# A nanobody against TusC, replacement by replacement

A histidine sat in a loop of the target, with side chains from the nanobody's CDR1 and CDR2 loops gathered around it. That target was TusC, a sulfurtransferase complex subunit from *Buchnera aphidicola*. Every structure and binding effect described here was computed, and none was measured.

Target sequence: MKKIAVIFSNTPYGNYIGLDGLKFALSASCYLKKISFFFINDGVFYIINNKNKNLIVSHSFYSYFKLLKLYNINNFYLCYDSLLKRGLHNHVDFVIKVNICSFLNIRYQINKFDIIFNF

Starting nanobody: QVQLQESGGGLVQAGGSLRLSCAASGNISNFWRMGWYRQAPGKEREFVAGISVGKISYADSVKGRFTISRDNAKNTVYLQMNSLKPEDTAVYYCAAQAFINGDSYWGQGTQVTVSS

Folding the sequences together gives this model.
């Protein structure tokens, strides 16, 4: 059985590529040994609840998160180095539960996966 | 079950100093960030100072007057408040966010009152 890493590294704003990737990962999750989600670089904006931004992407993402919780999927990782570089360390609310990791730790974990999707 | 307990609040004259302490019941190395927030009557809670992995940050209104620090051996975070102003009057809350699940913890708050 394959272990799949889904990486969100690009901004969610102005496109639906990340949400389509999440839909795919959700439909495939029942047939996989392990699926894990990693938010790095601009991908951190999927997780950040920013009062001053249009949250239509965050709302859609939250809906899919609720479905993932029903399947007991809680392997979500957020890069704190990416948060710090973007000034998001002080007032950051997260829309879902995520494990906070260094970039190096995330890279190390990703090396244990068989297939990598990058969005 | 992490509990945060603030202490060191009280009444002080303008220009005076106070040192707030936030003692954690668990190991503070489990938190990627800890900080202080304050809430004056009728206002929203606002960020005061924070200590994260690799970064210390202050709100503009307290820069140069307040200093945040941590003592890992005592599982305690401190806020040294100097040159206090009546505008600093608020309930001060300690907060922490864990590495695991991003869980957030808040203290019960300690009152700081600065008289003119």

Numbering ran sequentially along each chain, without an antibody scheme. The histidine was target His89, met by binder Trp32, Arg33, Lys55 and Ser57. Nearby, target Tyr80, Leu83 and Leu84 offered a largely hydrophobic helical surface. The binder's CDR3 loop made backbone hydrogen bonds with target Val98 and Ile100.

## Trial 1: Val53→Gly and Asp103→Phe

These replacements, in CDR2 and CDR3, came out far behind the starting design in the prediction. Valine had rested against target Tyr80, and aspartate had formed a salt bridge with target Lys97. The variant could not be placed reliably, and losing either the hydrophobic contact or the charge might have been responsible.

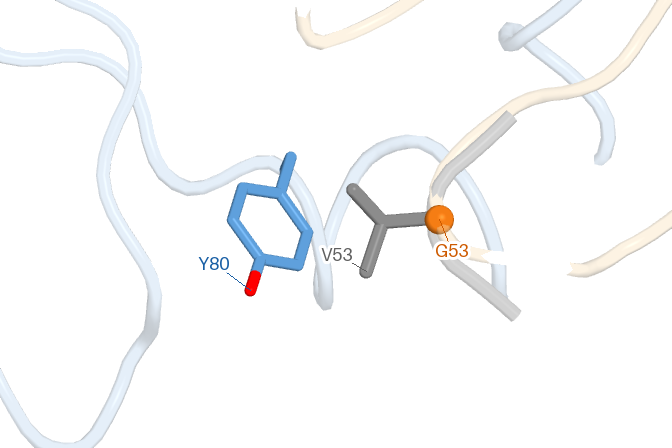
Val53→Gly overlaid on the earlier pose near Tyr80, with the old side chain gray, the new one orange and target residues blue. These views use one predicted model apiece and draw its polar contacts as dashes; the text counts only contacts that most of the models share.

## Trial 2: Ala98→Leu

Predicted affinity decreased sharply with Ala98→Leu in CDR3. Alanine had only grazed target Ile100. No dependable binding arrangement emerged with leucine, perhaps because the loop had no room for a larger side chain.

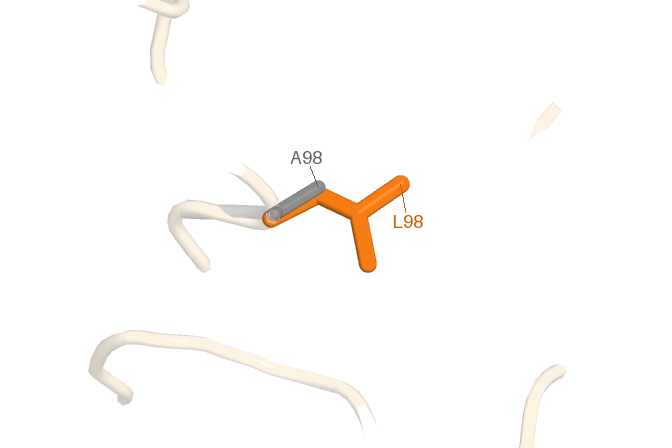
Ala98→Leu overlaid on the earlier pose, with no target residue close enough to draw.

## Trial 3: Asn101→Leu and Gly102→Met

With this CDR3 pair, computed binding went down steeply. Asparagine had lain against target Lys97 and made a backbone hydrogen bond to target Asn99, while glycine had paired with the backbone of target Val98. The variant's position was uncertain. Added bulk may have prevented that close approach, though neither replacement was tested alone.

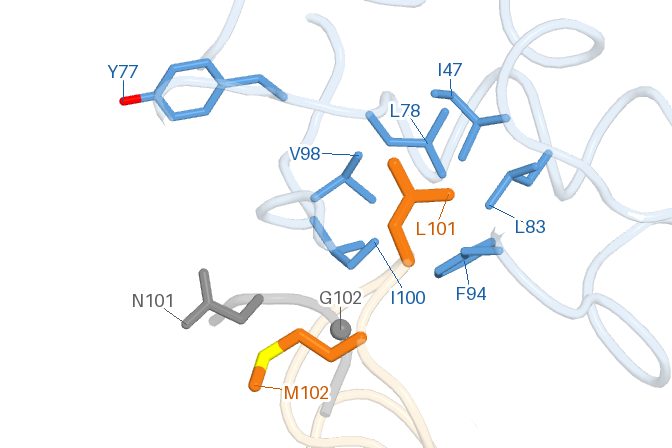
Asn101→Leu and Gly102→Met overlaid on the earlier pose, among target residues including Leu83, Phe94, Val98 and Ile100.

## Trial 4: Ser104→Arg

Ser104→Arg in CDR3 left predicted affinity about level. Serine had made no consistent contact, whereas arginine touched target Val92 and formed a salt bridge with target Asp93. Side-chain contact with target Ile100 also passed from binder Phe99 to Gln97. The salt bridge may only have repaid the cost of taking charges out of water. The starting design remained the current lead.

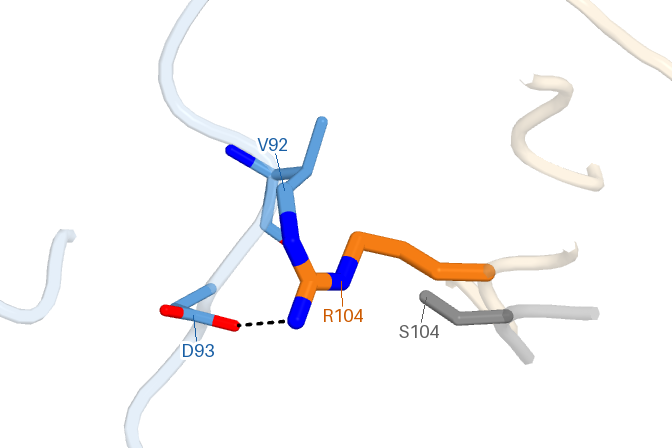
Ser104→Arg beside target Val92 and Asp93.

## Trial 5: Val53→Thr and Ile100→Lys

This pair came out ahead in the prediction and became the current lead. In CDR2, threonine kept valine's contact with target Tyr80. In CDR3, the binder's isoleucine had brushed target Val98 and Asn99, and lysine brushed only Asn99. Binder Ser52 also gained contact with target His89. These modest shifts did not reveal which replacement had helped.

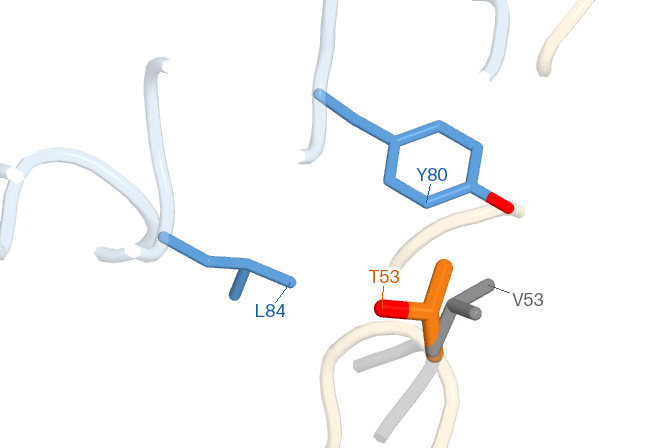
Val53→Thr beside target Tyr80 and Leu84.

## Trial 6: Arg33→Trp

Computed binding held roughly steady with Arg33→Trp in CDR1. Tryptophan preserved the hydrogen bond to the backbone of target His89, but leaned on Asn90 and His91 instead of that histidine. Elsewhere, binder Gln97 and Ser104 gained hydrogen bonds, while binder Tyr37 lost its bond to target Asn90, and binder Trp32 and Ser52 parted from His89. Gains and losses apparently cancelled, and arginine stayed.

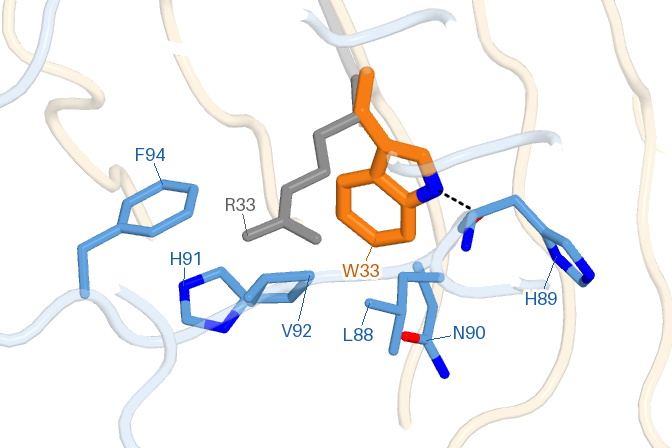
Arg33→Trp along target Leu88 through Val92, with Phe94.

## Trial 7: Phe99→Leu

Phe99→Leu in CDR3 fell far behind the current lead in the prediction. Phenylalanine had nestled against target Tyr80 and Ile100, and its backbone had bonded to that of Ile100. The variant had no trustworthy placement. Leucine, although hydrophobic, probably could not stand in for the broad aromatic ring.

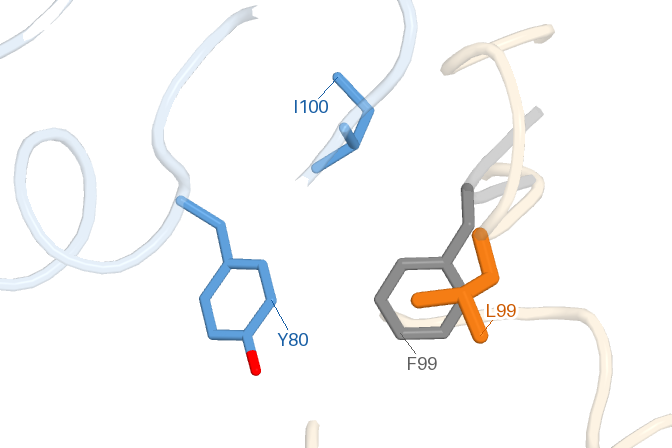
Phe99→Leu overlaid on the earlier pose beside target Tyr80 and Ile100.

## Trial 8: Ser57→Leu and Asn101→Arg

A large decrease in predicted affinity followed these replacements. The CDR2 serine had hydrogen-bonded to target His89. The CDR3 asparagine had touched target Lys97, with backbone bonds to Val98 and Asn99. The new arrangement was uncertain, and either the missing hydroxyl or a disturbed CDR3 could have explained the drop.

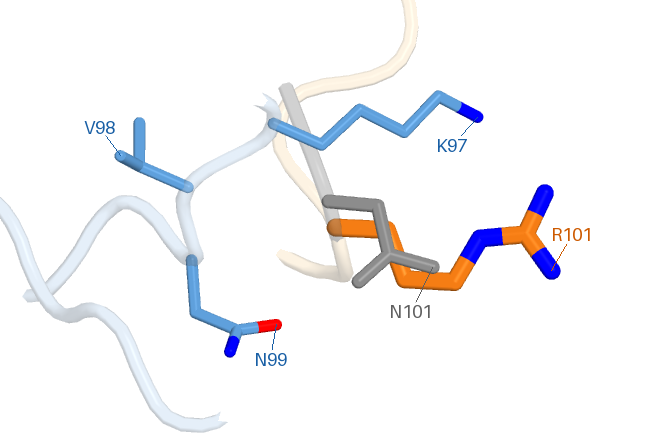
Asn101→Arg beside target Lys97, Val98 and Asn99.

## Trial 9: Thr53→Val and Phe99→Leu

Computed binding went far down with this combination. Valine still met target Tyr80, and leucine retained phenylalanine's contacts with target Tyr80 and Ile100, including the backbone bond. The contacts therefore did not explain the result, but suspicion fell on leucine, which had been costly alone in trial 7.

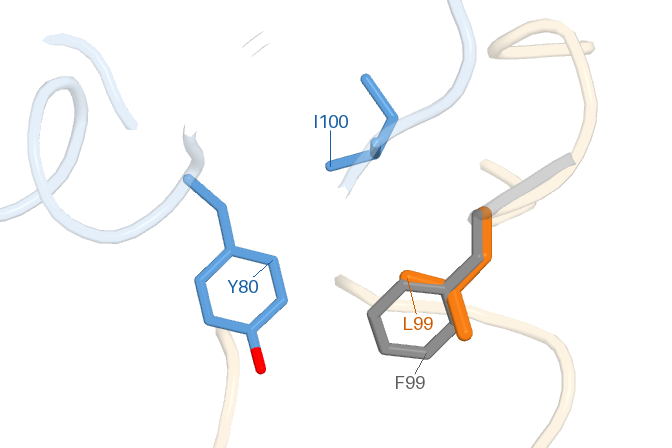
Phe99→Leu beside target Tyr80 and Ile100.

## Trial 10: Lys100→Ser

With Lys100→Ser in CDR3, predicted affinity decreased greatly. Lysine had only skimmed target Asn99, yet the serine variant could not be positioned with confidence. So light a contact did not account for so large an effect.

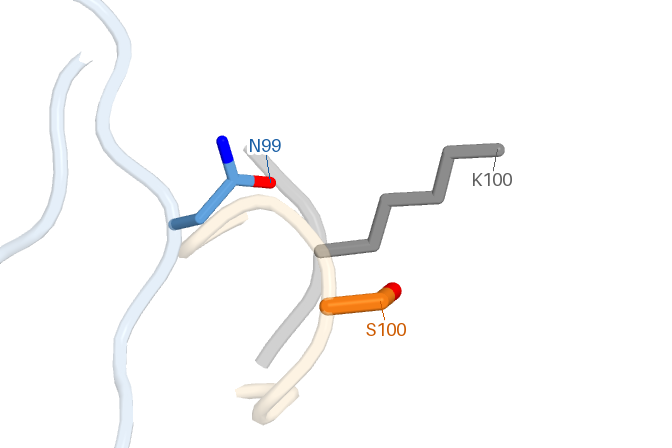
Lys100→Ser beside target Asn99.

## Trial 11: Lys55→Ser

The CDR2 replacement Lys55→Ser came out behind in the prediction. Lysine had lain against target His89, whereas serine scarcely reached it or Leu84. Binder Ser52 lost its contact with His89 too. Lysine's long carbon chain likely supplied a surface that serine was too short to provide.

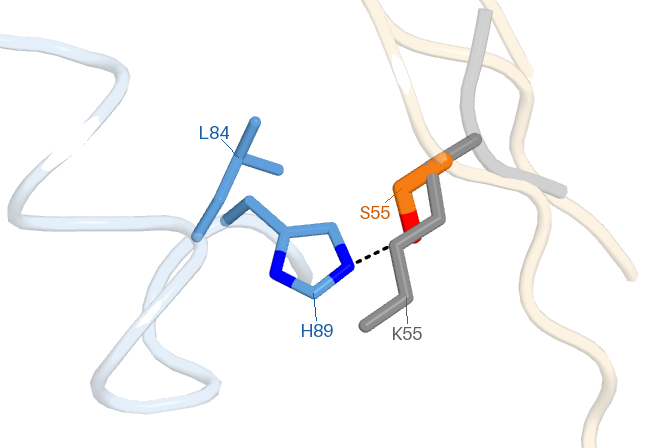
Lys55→Ser beside target Leu84 and His89.

## Trial 12: Arg33→Ile and Ser104→Arg

Together these replacements sent computed binding sharply down. Binder Arg33 had touched target His89 and bonded to its backbone, while Ser104 had lacked a regular partner. No reliable complex emerged. Because Ser104→Arg had been neutral in an earlier design, the likelier cause was isoleucine, whose side chain could not donate a hydrogen bond as arginine and tryptophan had.

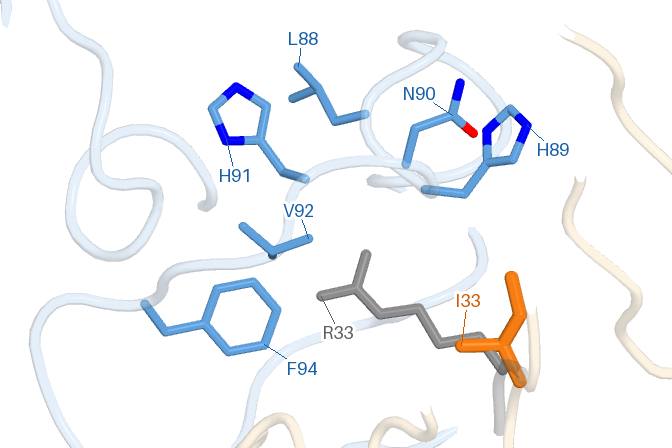
Arg33→Ile overlaid on the earlier pose along target Leu88 through Val92, with Phe94.

## Trial 13: Ser52→Ala

Predicted affinity increased with Ser52→Ala in CDR2, and the replacement was carried forward. Both residues touched target His89, so no new contact explained the gain. Alanine may have suited the histidine ring by staying small while sparing the cost of burying a hydroxyl.

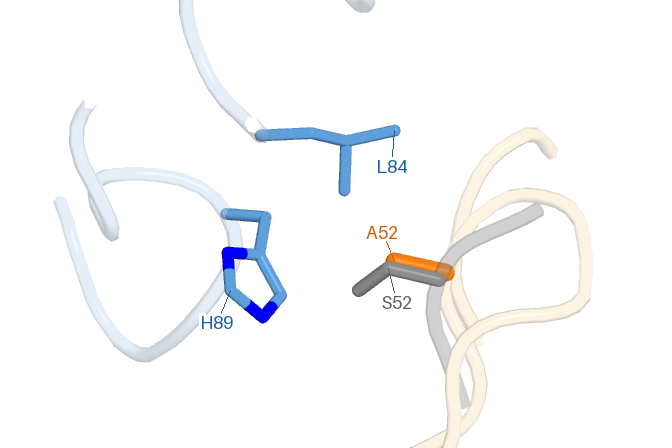
Ser52→Ala beside target Leu84 and His89.

## Trial 14: Lys100→Ile

Lys100→Ile, a return to the starting residue, came out behind the current lead in the prediction. Either side chain merely grazed target Asn99. Binder Arg33 moved a hydrogen bond from the backbone of target Val92 to that of His91, and binder Tyr37 shifted its contact the opposite way. Lysine stayed, its advantage over both isoleucine and serine possibly arising from charge or loop shape.

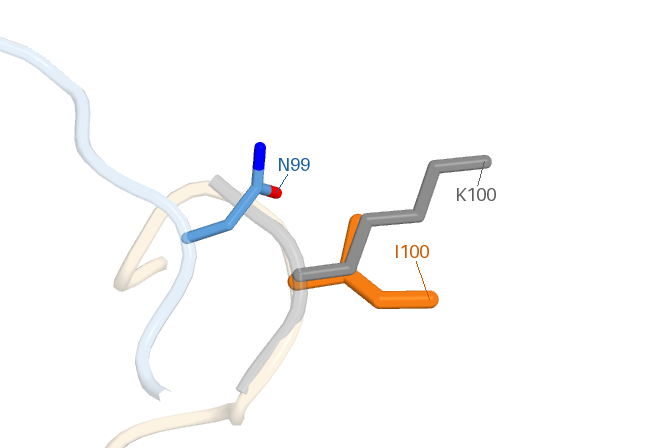
Lys100→Ile beside target Asn99.

## Trial 15: Thr53→Val

With Thr53→Val alone, computed binding went up, and the variant became the current lead. Threonine had touched target Tyr80, and valine reached Leu84 as well. Exchanging a hydroxyl for a methyl group plausibly suited this hydrophobic helix. Together with trial 14, this pointed to lysine as the source of the gain in trial 5.

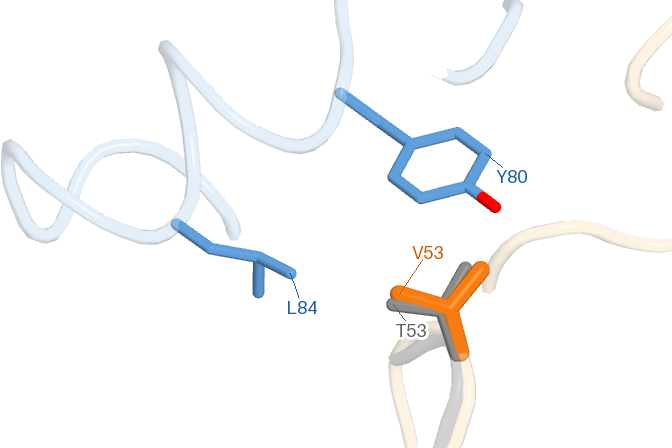
Thr53→Val beside target Tyr80 and Leu84.

## Trial 16: Lys55→Tyr and Ser57→Thr

This CDR2 pair decreased predicted affinity and was not kept. Lysine had spanned target Leu84 and His89, but tyrosine met only Leu84. Threonine touched target His89 without serine's hydrogen bonds to His89 and Asn90. Binder Trp32 shifted from His89 to Leu84, binder Phe47 lost Asn90, and binder Arg33 changed backbone partners. Either replacement could have loosened the fit around the histidine.

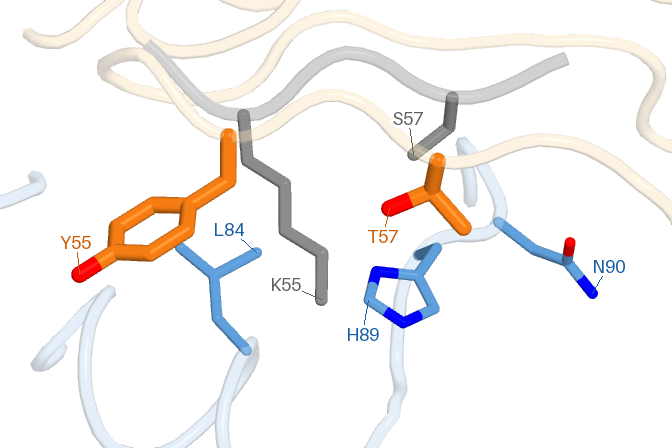
Lys55→Tyr and Ser57→Thr beside target Leu84, His89 and Asn90.

## The final design and what the target wanted

The best design came from trial 15 and finished far ahead of the start in the prediction. It differed only by Ser52→Ala and Ile100→Lys, since position 53 had returned to valine.

Final nanobody: QVQLQESGGGLVQAGGSLRLSCAASGNISNFWRMGWYRQAPGKEREFVAGIAVGKISYADSVKGRFTISRDNAKNTVYLQMNSLKPEDTAVYYCAAQAFKNGDSYWGQGTQVTVSS

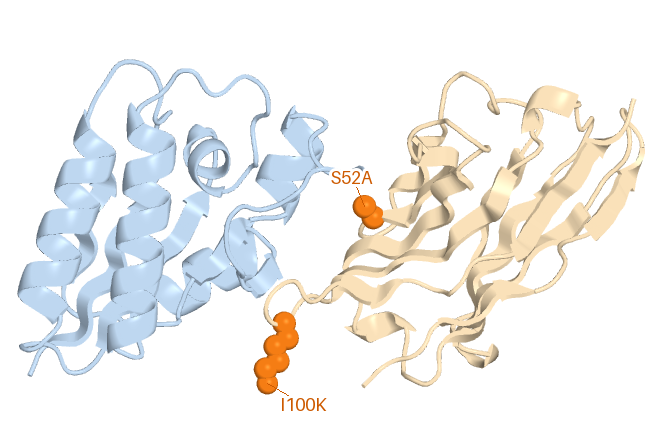
The final complex, with the target pale blue, the binder pale orange and side chains that differed from the start as orange spheres.

In the confidently modelled final interface, target His89 was surrounded by CDR1 and CDR2. There the predictions favored a small nonpolar residue at binder position 52, a long lysine at 55 and, less directly, a hydrogen-bonding serine at 57. Position 33 appeared to need a hydrogen-bond donor for the target's loop backbone, with arginine and tryptophan about equal. Binder framework residues Tyr37 and Phe47 also met this loop, and Trp32 bridged it to the helix, though these were never varied.

Against the target's hydrophobic surface, the predictions favored valine at binder position 53 for Tyr80 and Leu84, and an aromatic ring at 99 for Tyr80 and Ile100. They also preferred lysine at binder position 100, despite its scant contact. Binder Asn101 and Gly102 supplied backbone bonds and Asp103 a salt bridge to target Lys97, so keeping them looked prudent, although they were replaced only in paired changes.

The predictions argued against leucine at binder positions 98 and 99, serine at 55 and 100, and bulky replacements where the backbones met. An extra salt bridge from position 104 brought no clear benefit. What they favored was a close fit around the histidine and the helix, with the CDR3 backbone pairing left intact.